The target is the probable asparagine synthetase [glutamine-hydrolyzing] (asns) of Dictyostelium discoideum.

Target sequence: CGILAILNSLEEASKLRKKALSLSSRLRHRGPDWNGIYQSSDSILTHERLAIVGLENGAQPLLNEDETIALTVNGEIYNHEKLREDLVATGKHTFKTHSDCEPILHLYEDKGDDFVHMLDGDFAFVVYNKKANSFLAARDPIGVVPLYIGWHKDGSIWFSSEMKAIKDDCYKFQPFPPGHYFSSKTK

Starting nanobody, numbered sequentially along the chain: EVQLLESGGGEVQPGGSLRLSCAASGFTVSITYISWYRQAPGKQREWVSVIHNSGRTYYAESVKGRFTISRDNAKNTLYLQMSSLRAEDTAVYYCVHGPYTLGQDYWGQGTLVTVKP

Co-folded model of the target and the binder:
């Protein structure tokens, strides 16, 4: 499975979409049977998965109730049951899937940048709020799940499971360090 | 103000043991994950171990079975018990809490462990 996110691009939306789909195809090491896409006027998130995994876990990117927040994620969140219980108890959120990663959507909505420490798991993700025009990417403290970050000359920030999806377009790129997050609010 | 202070390093013979401490202030060690890293001379920093807020622990393959990470919530302190020490364990050891933002400078001075004949 693989993720690609291009955030806050100046590129025209249809060209951005073509570019993202082409680059996302580079993440298909085992010929995935499908990919998912979420796009706004200046941002796009994709997810590539194996068909065997995807039938019961819900399509990615995962979406909140009004589809203003999207999440593309690889990994597992081991404490998802407790997180879900706490989020349901607030009365603010309705879960749409059984995915162990769905709590990330609602934590981002409630807590902004201040939730990554609450996650016990192996993960790499990008969560994007279209309404607020904000995003956050994070990687687990061990770095079990791969993630890369890149900077494009148009000011957009790129994230991918593998360097090959971003190396040709970004003027600077690096492995996303384990145990870190990147926030659009603090850049 | 968040601070982590490493201590307990020193010189030890091969096969010996040391316990490193990481005293935390400005946050509670039980509410986040905390990691040990090390950096040998001329090498890149490498991850050694992590303890999650749930108490679940993980180790790098190079130290598995020899090092044990733990925490004492009452003292707000993290420990790394090192045993069966080898020359390749010589490094400055750092404790860090995560997650950090990219570009944030969170490394303290660390504590030096030297394994000598």
């Amino acid at each position: 499975c693989g993720i690609l996110a291009i955030l806050n691009s100046l590129e025209e939306a249809s060209k951005l979409r073509k570019k993202a789909l082409s680059l996302s195809s580079r993440l298909r090491h085992r010929g995935p049977d499908w990919n998912g896409i979420y796009q706004s006027s200046d941002s796009i998130l994709t997810h590539e998965r194996l068909a065997i995994v995807g039938l019961e876990n819900g399509a990615q990117p995962l979406l909140n109730e009004d589809e203003t927040i999207a999440l593309t994620v690889n990994g597992e969140i081991y404490n998802h049951e407790k997180l879900r219980e706490d989020l349901v108890a607030t009365g603010k959120h309705t879960f749409k899937t059984h995915s162990d990663c769905e709590p990330i959507l609602h934590l981002y909505e409630d807590k902004g940048d201040d939730f990554v420490h609450m996650l016990d798991g192996d993960f790499a993700f990008v969560v994007y709020n279209k309404k607020a025009n904000s995003f956050l990417a994070a990687r687990d403290p061990i770095g079990v799940v791969p993630l890369y970050i890149g900077w494009h000359k148009d000011g957009s920030i790129w994230f991918s499971s593998e360097m090959k999806a971003i190396k040709d377009d970004c003027y600077k790129f690096q492995p996303f360090p384990p145990g870190h997050y990147f926030s659009s609010k603090t850049k | 103000e968040v601070q982590l202070l490493e201590s307990g390093g020193g010189e030890v013979q091969p096969g010996g043991s040391l316990r490193l401490s990481c005293a935390a202030s400005g946050f509670t060690v039980s509410i986040t994950y905390i990691s040990w890293y090390r950096q040998a001379p001329g090498k890149q920093r490498e991850w050694v171990s992590v303890i999650h807020n749930s108490g679940r622990t993980y180790y790098a393959e190079s130290v598995k079975g020899r090092f044990t990470i733990s925490r004492d919530n009452a003292k707000n302190t993290l420990y790394l018990q090192m045993s069966s020490l080898r020359a390749e364990d010589t490094a400055v050891y750092y404790c860090v809490h995560g997650p950090y933002t990219l570009g944030q400078d969170y490394w303290g001075q660390g504590t030096l462990v030297t394994v000598k004949p």

All structures and binding effects described here are computed, and none has been measured.

## Variant 1: Y33I, G98S

Combining Y33I in CDR1 with G98S in CDR3 is predicted to impair binding severely, so the starting nanobody remains the parent sequence. In the parent, Y33 rests against target P141 and hydrogen-bonds to the backbone of target G179, while G98 grazes target H117. The variant cannot be placed reliably, leaving its contacts unknown.

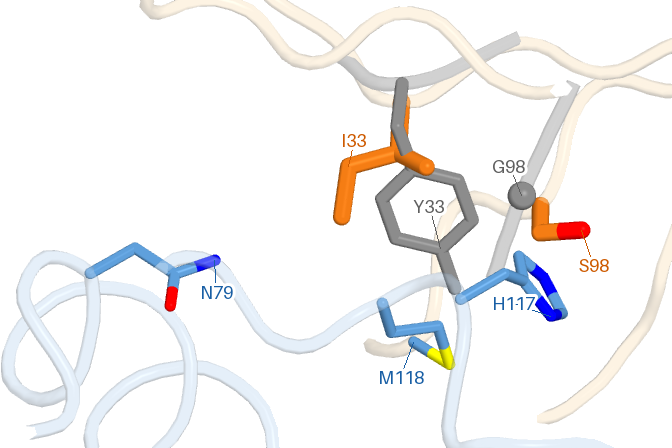
Y33I and G98S, with the parent overlaid on the variant's pose, old side chains in gray, new ones in orange and target N79, H117 and M118 in blue. Here and below, any dashes link polar atoms that lie close in one sampled model; the text goes by what most predictions agree on, which may be fewer bonds.

## Variant 2: H52K, P99W

With H52K in CDR2 and P99W in CDR3, predicted affinity is far lower. The parent's H52 hydrogen-bonds to target D120, and its P99 nestles against target V116, H117 and Y181. Lysine could complement an aspartate and tryptophan may be too bulky, but no dependable complex emerges to test either idea.

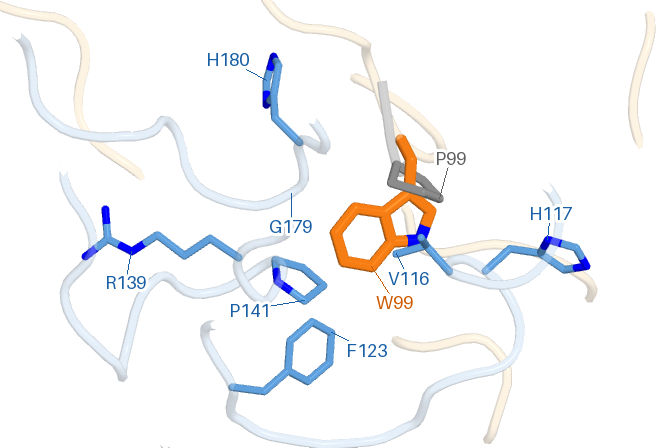
P99W with target V116, H117, F123, R139, P141, G179 and H180.

## Variant 3: H52F, R56I, T101V

The combination of H52F, R56I and T101V underperforms badly in silico. Hydrophobic side chains can supply neither the hydrogen bond from H52 nor the salt bridge from R56 to target D120, although valine resembles T101, which touches target Y181, in shape. Depriving the aspartate of partners may be costly, but the variant's binding mode is uncertain.

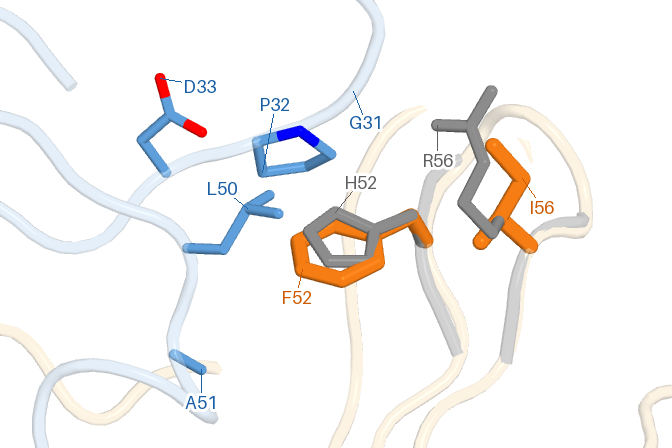
H52F and R56I, with the parent overlaid on the variant's pose, near target G31, P32, D33, L50 and A51.

## Variant 4: V50T, H52Y, N53S

Predicted affinity is higher with the CDR2 mutations V50T, H52Y and N53S, which all enter the parent sequence. Y52 gives up histidine's hydrogen bond to target D120 but still lies against D120 and P141, and it reaches target L119 and bonds to the G121 backbone. T50 touches target P141 and I142 more lightly than valine did, and S53 has no steady partner where asparagine had only glancing ones.

Elsewhere, binder Y37 and D105 gain hydrogen bonds to the target's P141 backbone and H180, respectively. Tyrosine's longer reach is a plausible benefit, though its effect is not isolated.

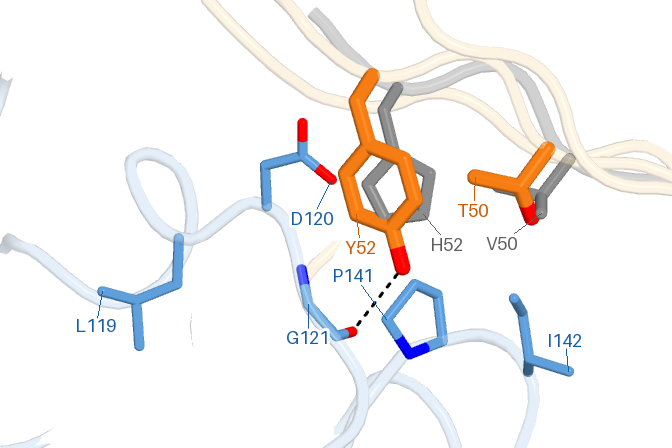
H52Y and V50T with target L119, D120, G121, P141 and I142.

## Variant 5: Y33H, T50V, S53N

Introducing Y33H, T50V and S53N lowers predicted affinity sharply. No trustworthy pose results. Positions 50 and 53 contribute little contact in the parent and merely regain their starting residues. Suspicion therefore falls, without proof, on losing Y33, which lies against target H117 and P141.

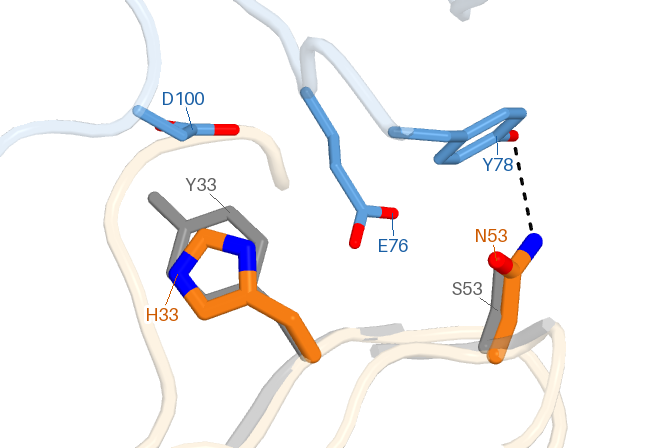
Y33H and S53N, with the parent overlaid on the variant's pose, near target E76, Y78 and D100.

## Variant 6: S53N, P99S

Together, S53N and P99S are predicted to impair binding greatly. Serine lacks the ring that meets target V116, H117 and Y181, and may leave CDR3 more flexible. However, the variant's placement is unreliable, and S53N, shared with variant 5, could also contribute.

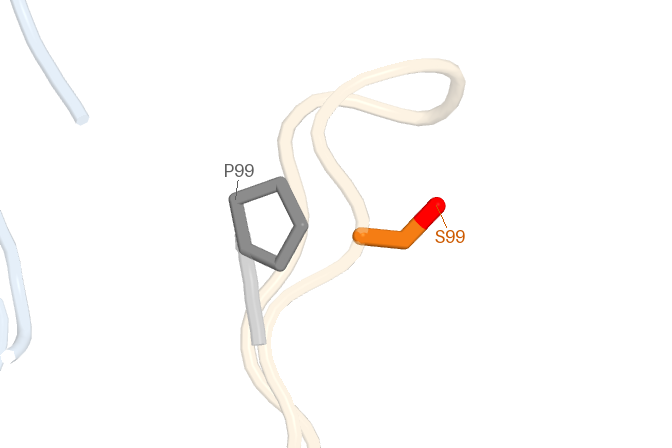
P99S, with the parent overlaid on the variant's pose and no target residue close enough to draw.

## Variant 7: S54N, Y100K, T101S

The variant carrying S54N, Y100K and T101S far outperforms the parent sequence in silico and replaces it. Local contacts change little. K100 keeps the main-chain hydrogen bonds to target G179 and Y181 and the packing against H180, while S101 still touches target Y181. Position 54 now bonds to target D120 through its backbone.

Binder Y33 gains a main-chain bond with target H117, the S53 backbone bonds to target D120, and T50 settles against target P141. Lost are the bond from Y37 to target P141, the contact of Y52 with target L119, and the salt bridge from R56 to target D120. Better seating of the loop backbones may outweigh these losses, but no single mutation can be credited.

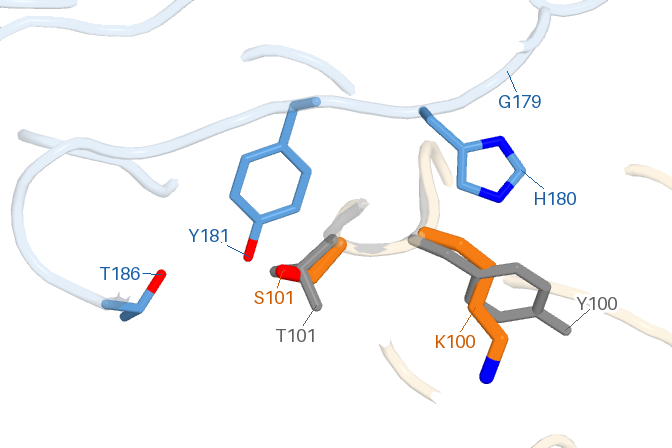
Y100K and T101S with target G179, H180, Y181 and T186.

## Variant 8: H97Q

H97Q in CDR3 leaves predicted affinity essentially unchanged and is not retained. Glutamine leans on target H117 as histidine does, suggesting that this contact needs no ring. Binder Y52 gains packing with target Y78 and G121, while T50 loses its contact with target P141.

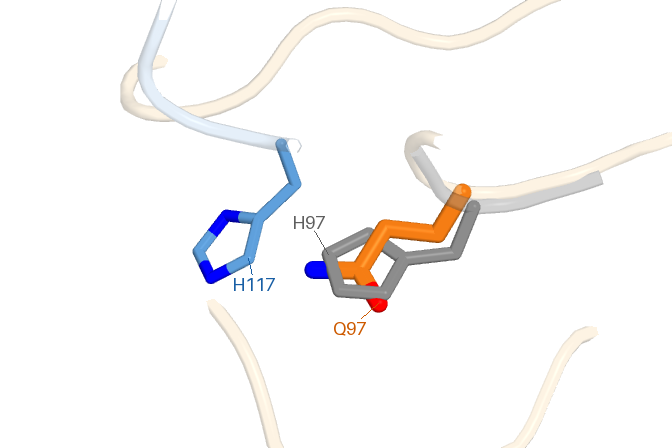
H97Q beside target H117.

## Variant 9: H97D

At the same position, H97D gives far lower predicted affinity. Aspartate finds no steady partner, and target H117 also loses its contacts with binder T32 and Y33. New contacts from T32 to target D120 and from Y37 to target P178 and H180 apparently do not compensate. A short, negative side chain probably suits this patch poorly, given the nearby target D114.

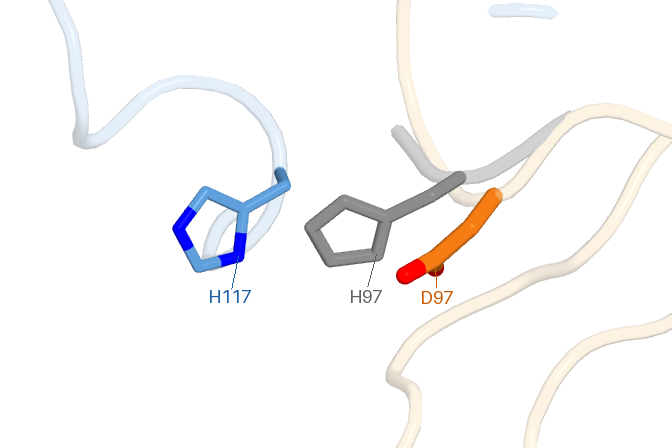
H97D beside target H117.

## Variant 10: N54R

N54R performs about as well as the parent sequence in silico, and asparagine stays. Arginine bonds to the backbone of target Y78 and touches N79, while binder R56 recovers its salt bridge to target D120. Binder positions 53 and 54 lose their hydrogen bonds to that aspartate, so gains and losses may cancel.

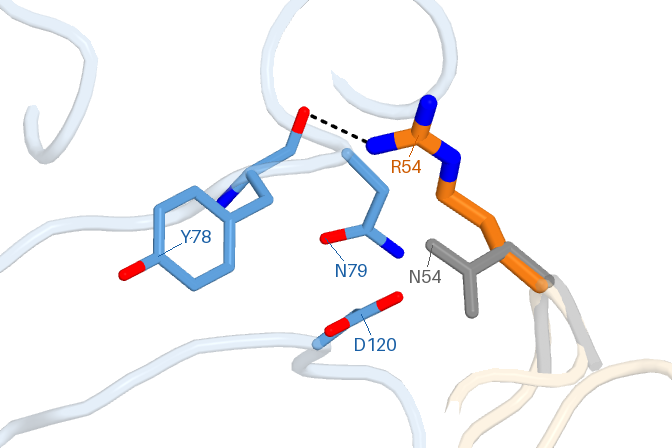
N54R with target Y78, N79 and D120.

## Variant 11: H97R

H97R is predicted to improve binding and joins the parent sequence. Arginine preserves the packing against target H117 and adds a salt bridge to target D114. Charge and reach offer a consistent reading of this position: neutral glutamine matches histidine, short and negative aspartate does far worse, and long, positive arginine does better.

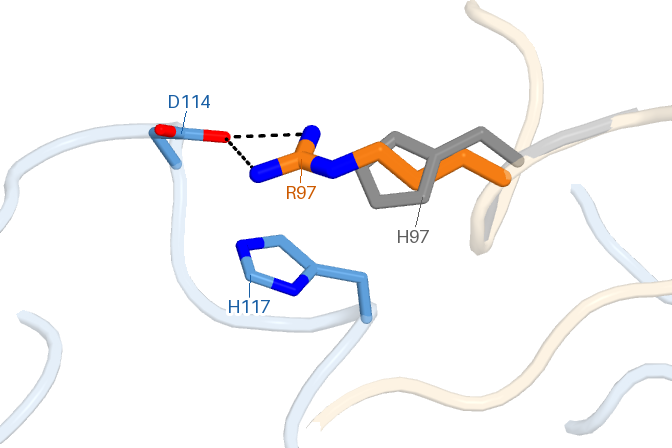
H97R with target D114 and H117.

## Variant 12: T32Y, Y33T, S53H

Predicted affinity falls steeply with T32Y, Y33T and S53H. Y32 keeps threonine's contact with target H117, and H53 adds contacts with target H117 and M118 while still bonding to D120. T33 also bonds to target D120, but loses tyrosine's packing against H117 and P141 and the main-chain bond to H117. Binder R97 disengages from target D114 and H117, and N54 from target D120. The new contacts seem a poor exchange, although blame cannot be apportioned among the mutations.

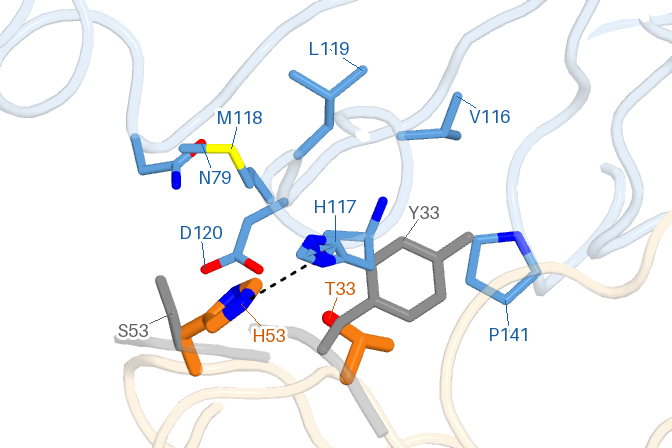
S53H and Y33T with target N79, V116, H117, M118, L119, D120 and P141.

## Variant 13: N54H

N54H makes no appreciable difference to predicted affinity and is not carried forward. Histidine keeps the backbone hydrogen bond to target D120 and adds side-chain bonding and packing there. The contacts do not explain why this brings no benefit.

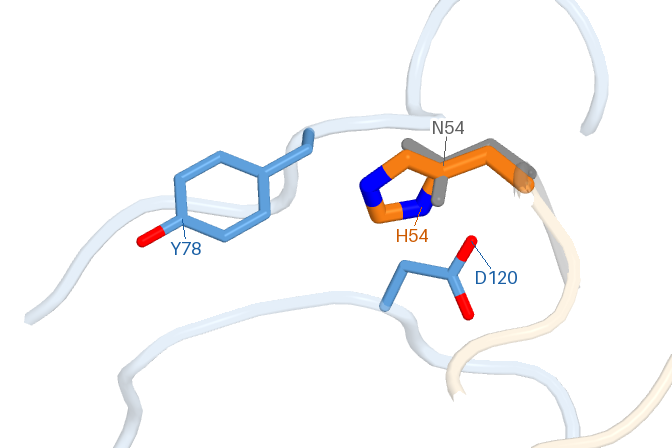
N54H with target Y78 and D120.

## Variant 14: G98H

G98H underperforms the parent sequence by a wide margin in silico. Glycine only brushes target H117, yet with histidine the nanobody has no well-defined placement. The position may lack room for a side chain or need glycine's backbone freedom, and either would fit G98S in variant 1.

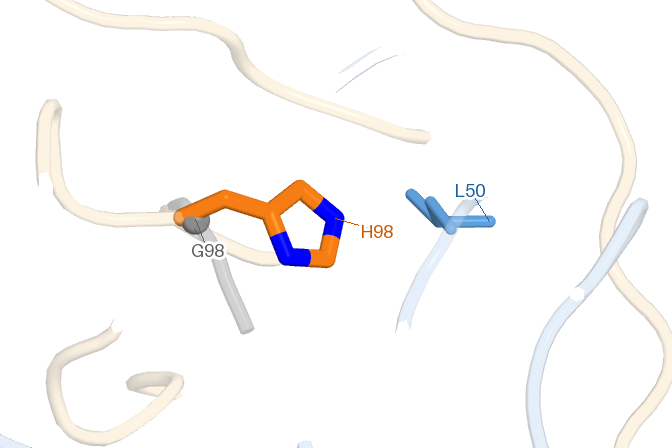
G98H, with the parent overlaid on the variant's pose, near target L50.

## What the target asks of a binder

The best design is variant 11, with far higher predicted affinity than the start. It carries V50T, H52Y, N53S, S54N, H97R, Y100K and T101S.

Final sequence: EVQLLESGGGEVQPGGSLRLSCAASGFTVSITYISWYRQAPGKQREWVSTIYSNGRTYYAESVKGRFTISRDNAKNTLYLQMSSLRAEDTAVYYCVRGPKSLGQDYWGQGTLVTVKP

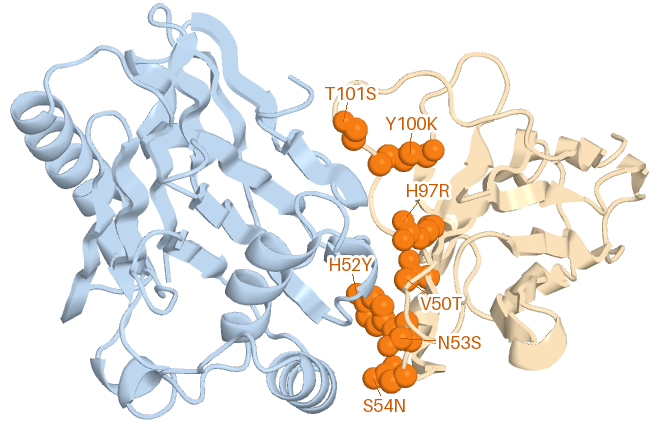
The final complex, with the target in pale blue, the binder in pale orange and side chains that differ from the start as orange spheres.

The predictions favor a CDR3 whose backbone at positions 100 and 102 pairs with the target strand at G179 and Y181. Side chains at binder positions 100 and 101 can vary, flanked by nonpolar packing from P99 against target V116, H180 and Y181 and from L102 against target I149, P177 and F182. The best-isolated gain comes from a long, positive residue at 97 that reaches target D114 while touching H117.

In the other loops, the predictions favor tyrosine at 33, spanning target H117 and P141, and at 52, against target Y78, D120 and P141. Binder S53 and the tolerant position 54 supply hydrogen bonds to target D120. Binder W47 and Y58 cover target I142, though, like L102, they are never varied.

The predictions disfavor an acid at binder position 97 and bulk at 98. Replacing Y33 or P99, or removing the polar partners of target D120, also looks risky, although that evidence comes only from combined mutations.